Researcher: A binder here has to grip a surface made mostly of loops, where tyrosines and other greasy side chains mix with exposed backbone and charged groups. The target is a bacterial low molecular weight phosphotyrosine protein phosphatase.

Target sequence: MAEAKPITSILFVCMGNICRSPSGENVMRKLLEDAGLSDKVRCDSAGTIGYHTGNPPDPRMSAAGRKRGLPMTGSARQVTPQDLDRFDLVLAMDNENFADLERISTPENHHKIKRFCDFCIQYSDTEVPDPYYGGAQGFEHVLDLLEDGCQQIINQIEK

Starting binder, a 70-residue minibinder: GKEELRKILFKILKEIEKKIDNGEVKNEKDFLRVEGPLFELRKYIDDDDEELNEFIQKVHEKAKRARAAL

Modeller: The structures are computed, so every effect on binding is a prediction rather than a measurement. The binder meets the target through its second and third helices. Each variant is compared with the template, the best design so far, and all substitutions are in the binder.

Researcher: Does the Asp47Gly variant still hold onto the target as well as before?

Modeller: No, it is predicted to hold far less well, with no reliable pose. Asp47, in a binder loop, only grazes the target's Arg60 and Gly134 to Ala136, so the contacts hardly explain this. Glycine may make the loop too flexible.

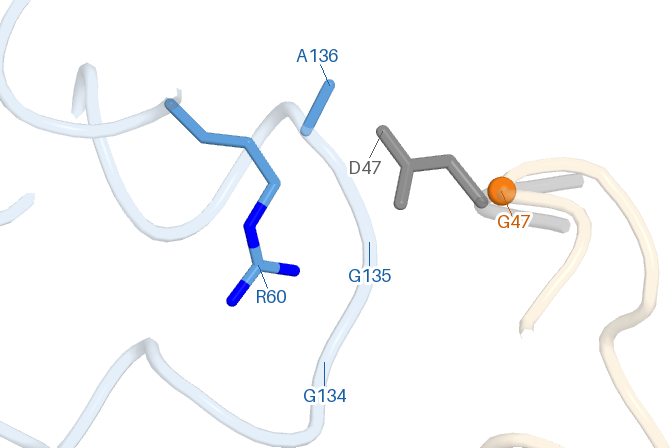
Asp47Gly overlaid on the template's pose near target Arg60 and Gly134 to Ala136, with the old side chain gray, the new one orange and target residues blue. Only one of the repeated predictions is pictured each time, with dashes for its possible hydrogen bonds; some don't hold up in repeat predictions, and the text doesn't count them.

Researcher: Does His60Met do anything to binding?

Modeller: Yes, it is predicted to weaken it greatly, leaving the pose uncertain. The binder's His60, on helix 3, rests against target Tyr133. A flexible methionine may be a poor replacement for that flat ring.

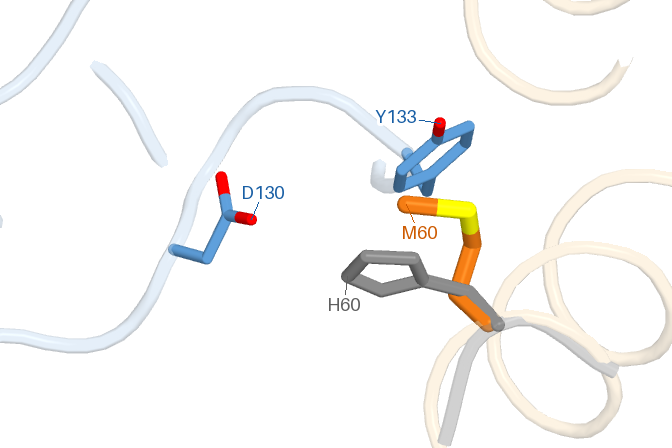
His60Met overlaid on the template's pose, with target Asp130 and Tyr133.

Researcher: Is complex formation favoured by Glu28Ala, Phe39Gly, Glu40Leu and Ala68Leu together?

Modeller: It is strongly disfavoured in the prediction, and no dependable pose emerges. Phe39, on helix 2, normally nestles against target Ile18, His52 and Tyr132, with backbone hydrogen bonds involving Tyr132 and Tyr133. The other three positions only brush the target. Losing the ring is my main suspect, though it is not isolated.

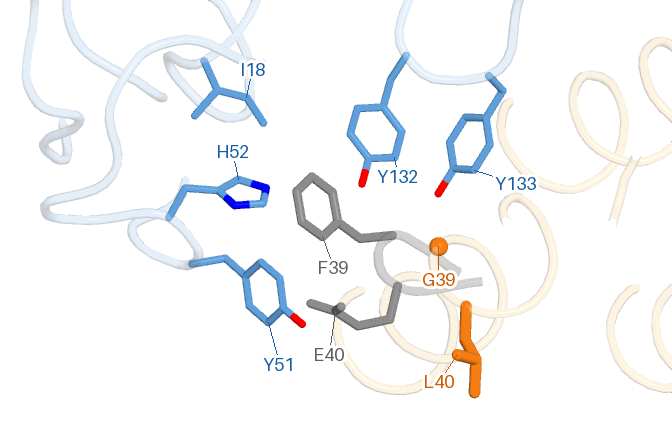
Phe39Gly and Glu40Leu with target Ile18, Tyr51, His52, Tyr132 and Tyr133.

Researcher: How does a variant with Glu28Tyr, Leu38Val, Phe39Leu and Glu40Leu compare with the template?

Modeller: It probably underperforms by a wide margin, again without a credible pose. Valine shortens the side chain lying against target Tyr133, and leucine lacks the broad face of Phe39. Either could loosen the fit, but so could the accompanying substitutions.

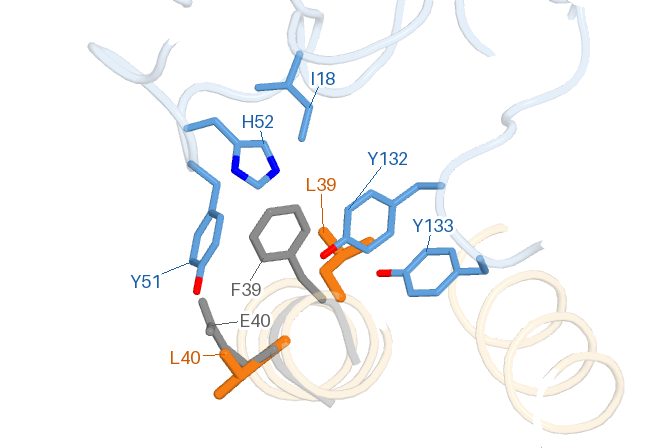
Phe39Leu and Glu40Leu overlaid on the template's pose, with target Ile18, Tyr51, His52, Tyr132 and Tyr133.

Researcher: With Leu32Arg, Asn53Phe, Ile56Asp and Arg67Gln, does the binder hold on as well?

Modeller: No, its predicted hold is far poorer, and it cannot be placed with confidence. Ile56Asp puts a charge where a hydrocarbon meets target Tyr133, and Arg67Gln removes the salt bridge to target Asp100. Both are plausible costs, but the four effects cannot be separated.

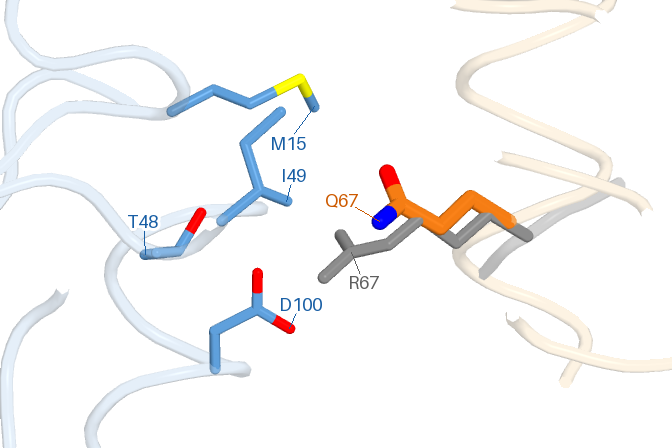
Arg67Gln overlaid on the template's pose, with target Met15, Thr48, Ile49 and Asp100.

Researcher: Do Glu35Tyr, Leu38Thr, Asp47Tyr and His60Gln together affect binding?

Modeller: Yes, they are predicted to weaken it. Tyr35 trades a hydrogen bond to target Tyr133 for packing on Met15 and Ile49. Tyr47 lies against target Arg60, Gly135 and Ala136, and Gln60 hydrogen-bonds to Tyr133. The binder's Arg42 also gains a salt bridge to target Asp130, and its Ile45 a backbone hydrogen bond to target Arg60.

However, Thr38 loses steady contact, and Phe39 loses its backbone hydrogen bonds and its packing on target Tyr132. Those central losses may outweigh the gains.

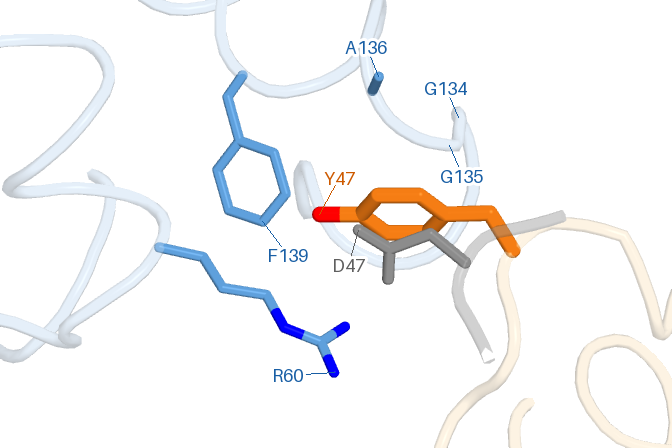
Asp47Tyr with target Arg60, Gly134, Gly135, Ala136 and Phe139.

Researcher: Is complex formation favoured by Asn53Phe alone?

Modeller: It is predicted to be favoured, and this variant becomes the template. Asn53, on helix 3, scarcely reaches the target, whereas phenylalanine lies across its Gly134 and Gly135. Glycines leave the backbone exposed, which probably suits a broad, nonpolar side chain.

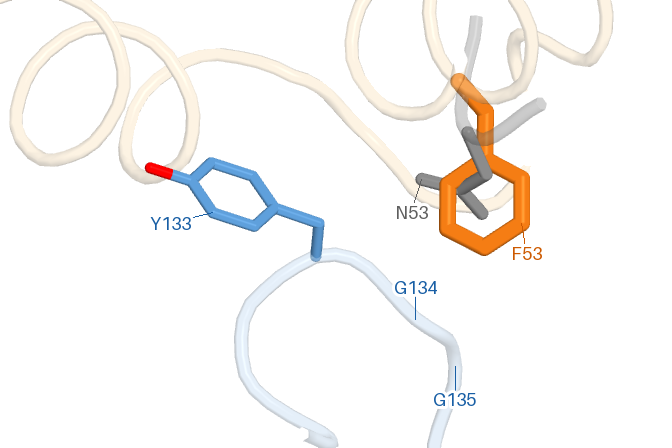
Asn53Phe with target Tyr133, Gly134 and Gly135.

Researcher: How does Glu40Asp compare with that template?

Modeller: It probably underperforms. The shorter side chain on helix 2 loses a faint touch on target Tyr51, while the binder's Lys64 gains contact with target Met15. These shifts explain little, though aspartate's lower helix propensity may matter.

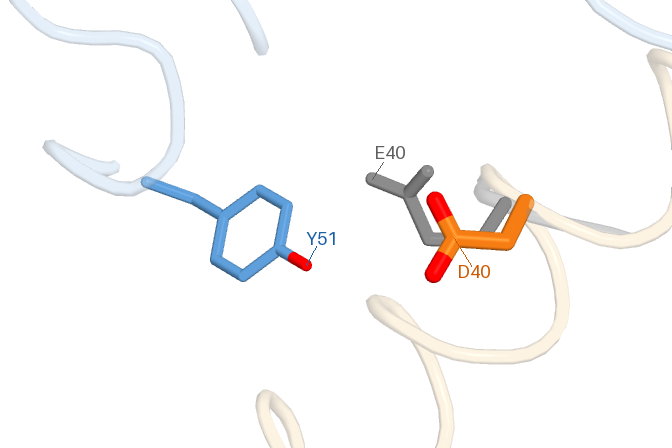
Glu40Asp with target Tyr51.

Researcher: Does a variant with Leu38His, Phe39Leu, Glu40Asn and Phe53Tyr keep its hold?

Modeller: No, it is expected to hold much less well, and has no trustworthy pose. In this template Phe39 touches target Ile49, Tyr51, His52, Tyr132 and Tyr133, a spread that leucine may not cover. Histidine also makes position 38 more polar beside Tyr133. No single substitution can be blamed.

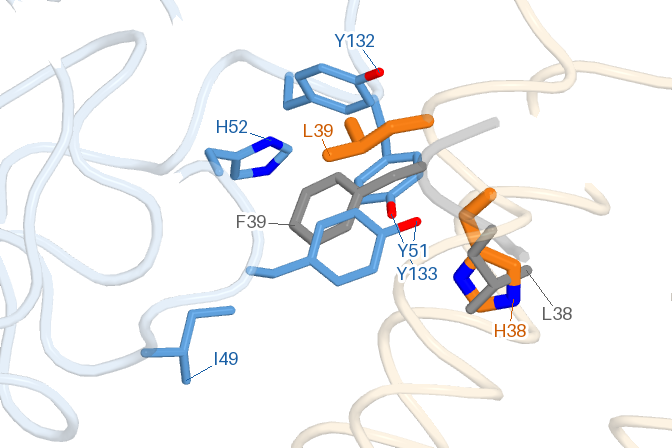
Phe39Leu and Leu38His overlaid on the template's pose, with target Ile49, Tyr51, His52, Tyr132 and Tyr133.

Researcher: Does Arg42Asp do anything to binding?

Modeller: Yes, predicted binding weakens sharply and the pose becomes unreliable. Arg42, on helix 2, sits near the target's Arg60, so reversing its charge might look helpful. But it also hydrogen-bonds to the backbone of target Tyr132 and Gly134 and lies against Tyr132 and Tyr133. Aspartate is short and cannot donate those bonds, which likely matters more than the repulsion.

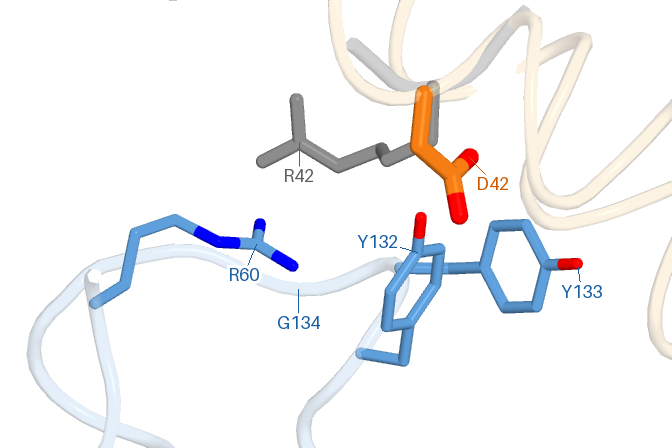
Arg42Asp overlaid on the template's pose, with target Arg60, Tyr132, Tyr133 and Gly134.

Researcher: Is complex formation favoured by Glu35Tyr alone?

Modeller: It is strongly favoured in the prediction, and we carry it forward. In place of glutamate's hydrogen bond to target Tyr133, the ring on helix 2 fits against Met15, Ile49, Tyr51 and His52, and hydrogen-bonds to His52. The binder's Phe39 shifts from target Tyr51 and Tyr133 toward Ile18, and its Arg67 touches Met15.

Tyrosine seems to suit this largely nonpolar patch with one polar partner. It also appeared in an earlier, weaker combination, so a group's result can hide a useful member.

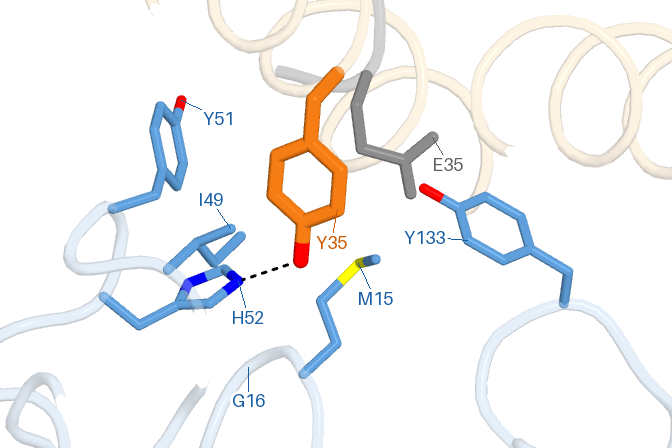
Glu35Tyr with target Met15, Gly16, Ile49, Tyr51, His52 and Tyr133.

Researcher: How do Ile20Val, Pro37Ala, Glu54Asp and His60Phe together compare with the template?

Modeller: They probably outperform it, and all four enter the template. Phe60 keeps histidine's contact with target Tyr133 and also reaches Met15. The binder's Phe53 gains Tyr133, while its Arg67 leaves Met15. The other three positions make no lasting target contact, although replacing proline could steady helix 2. The ring is an attractive explanation, but the credit belongs to the group.

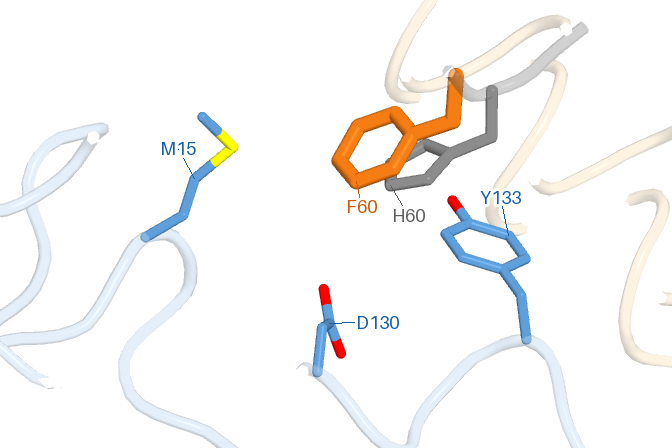
His60Phe with target Met15, Asp130 and Tyr133.

Researcher: With Lys19Val, Gly36Lys, Phe53Leu and Ala68Gly, does it hold on as well?

Modeller: Yes, about as well in the prediction, so the template stays. Leu53 only skims target Tyr133 to Gly135, while Lys36 now leans on target Tyr51. Val19 stays away from the target, and Gly68 still just brushes its Arg103. A gain may be offsetting a loss.

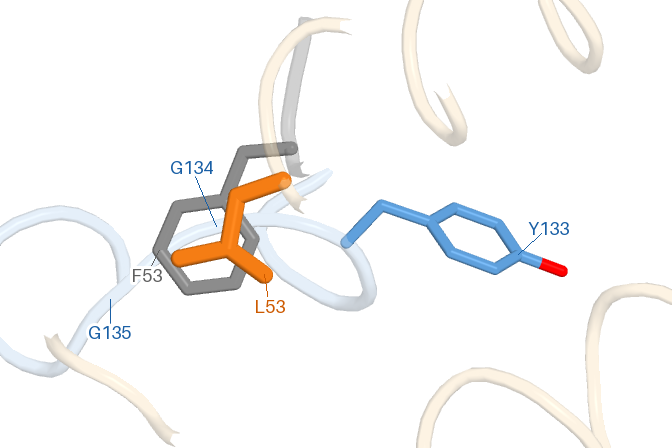
Phe53Leu with target Tyr133, Gly134 and Gly135.

Researcher: Does Leu32Ile do anything to binding?

Modeller: Not really, it is predicted to be neutral and is not kept. Isoleucine on helix 2 retains the contact with target Ile49 and adds Tyr51. Either hydrophobic shape appears adequate.

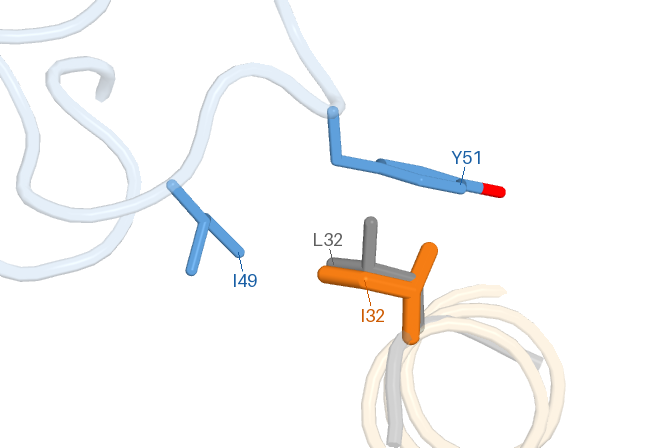
Leu32Ile with target Ile49 and Tyr51.

Researcher: Is complex formation favoured or disfavoured by Phe39Tyr?

Modeller: Neither, it is predicted to be about unchanged, so Phe39 stays. Tyrosine keeps the packing on target Ile18, His52 and Tyr132, along with the backbone hydrogen bonds. The ring seems to do the work, and the hydroxyl finds no new partner.

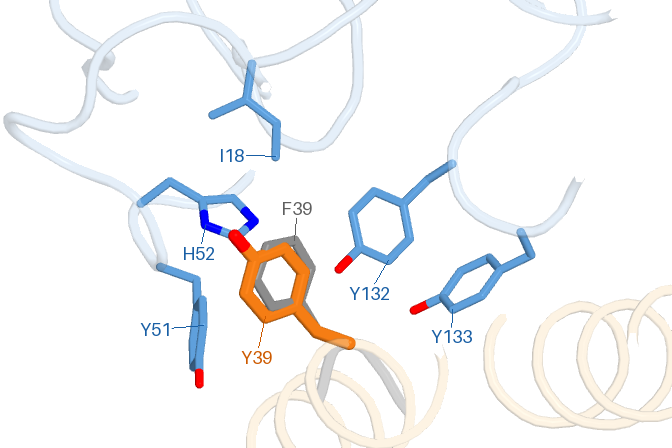
Phe39Tyr with target Ile18, Tyr51, His52, Tyr132 and Tyr133.

Researcher: How does Lys64Glu compare with the template?

Modeller: It probably underperforms heavily, with no convincing pose. Lys64, on helix 3, lies against target Met15 and Glu96. Glutamate would put a negative charge beside Glu96, so repulsion is a likely cause.

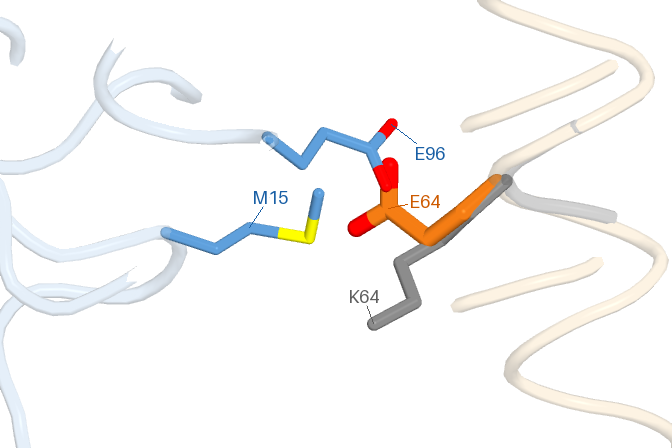
Lys64Glu overlaid on the template's pose, with target Met15 and Glu96.

Researcher: Which design comes out best overall?

Modeller: The template carrying Ile20Val, Glu35Tyr, Pro37Ala, Asn53Phe, Glu54Asp and His60Phe. It is predicted to bind far better than the start, with a confidently modelled interface.

Its sequence: GKEELRKILFKILKEIEKKVDNGEVKNEKDFLRVYGALFELRKYIDDDDEELFDFIQKVFEKAKRARAAL

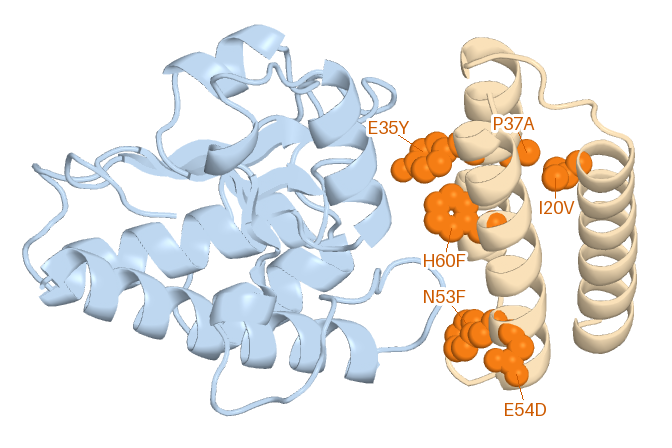
The whole final complex, with the target pale blue, the binder pale orange and side chains that differ from the start as orange spheres.

Researcher: What does this target want from a binder?

Modeller: The predictions favour aromatic rings against its loops. Binder Tyr35 covers the patch from target Met15 to Ile49, Tyr51 and His52, while phenylalanine or tyrosine at 39 meets Ile18, His52 and Tyr132. Phe53 covers the target's Gly134 and Gly135, and Phe60, supported only as part of a group, spans its Met15 and Tyr133. Binder Leu38, Ile56 and Gln57 also surround Tyr133, with Phe31 on Met15 and leucine or isoleucine at 32 on Ile49.

They also favour positive side chains in specific places: binder Arg42 for the backbone of target Tyr132 and Gly134, Lys64 beside Glu96, and, less directly tested, Arg67 paired with Asp100.

They argue against acids at binder positions 42 and 64, methionine at 60, glycine at 47 and aspartate at 40. Every variant that removes the ring at 39 or replaces Leu38 also fares worse in the predictions, though always alongside other substitutions.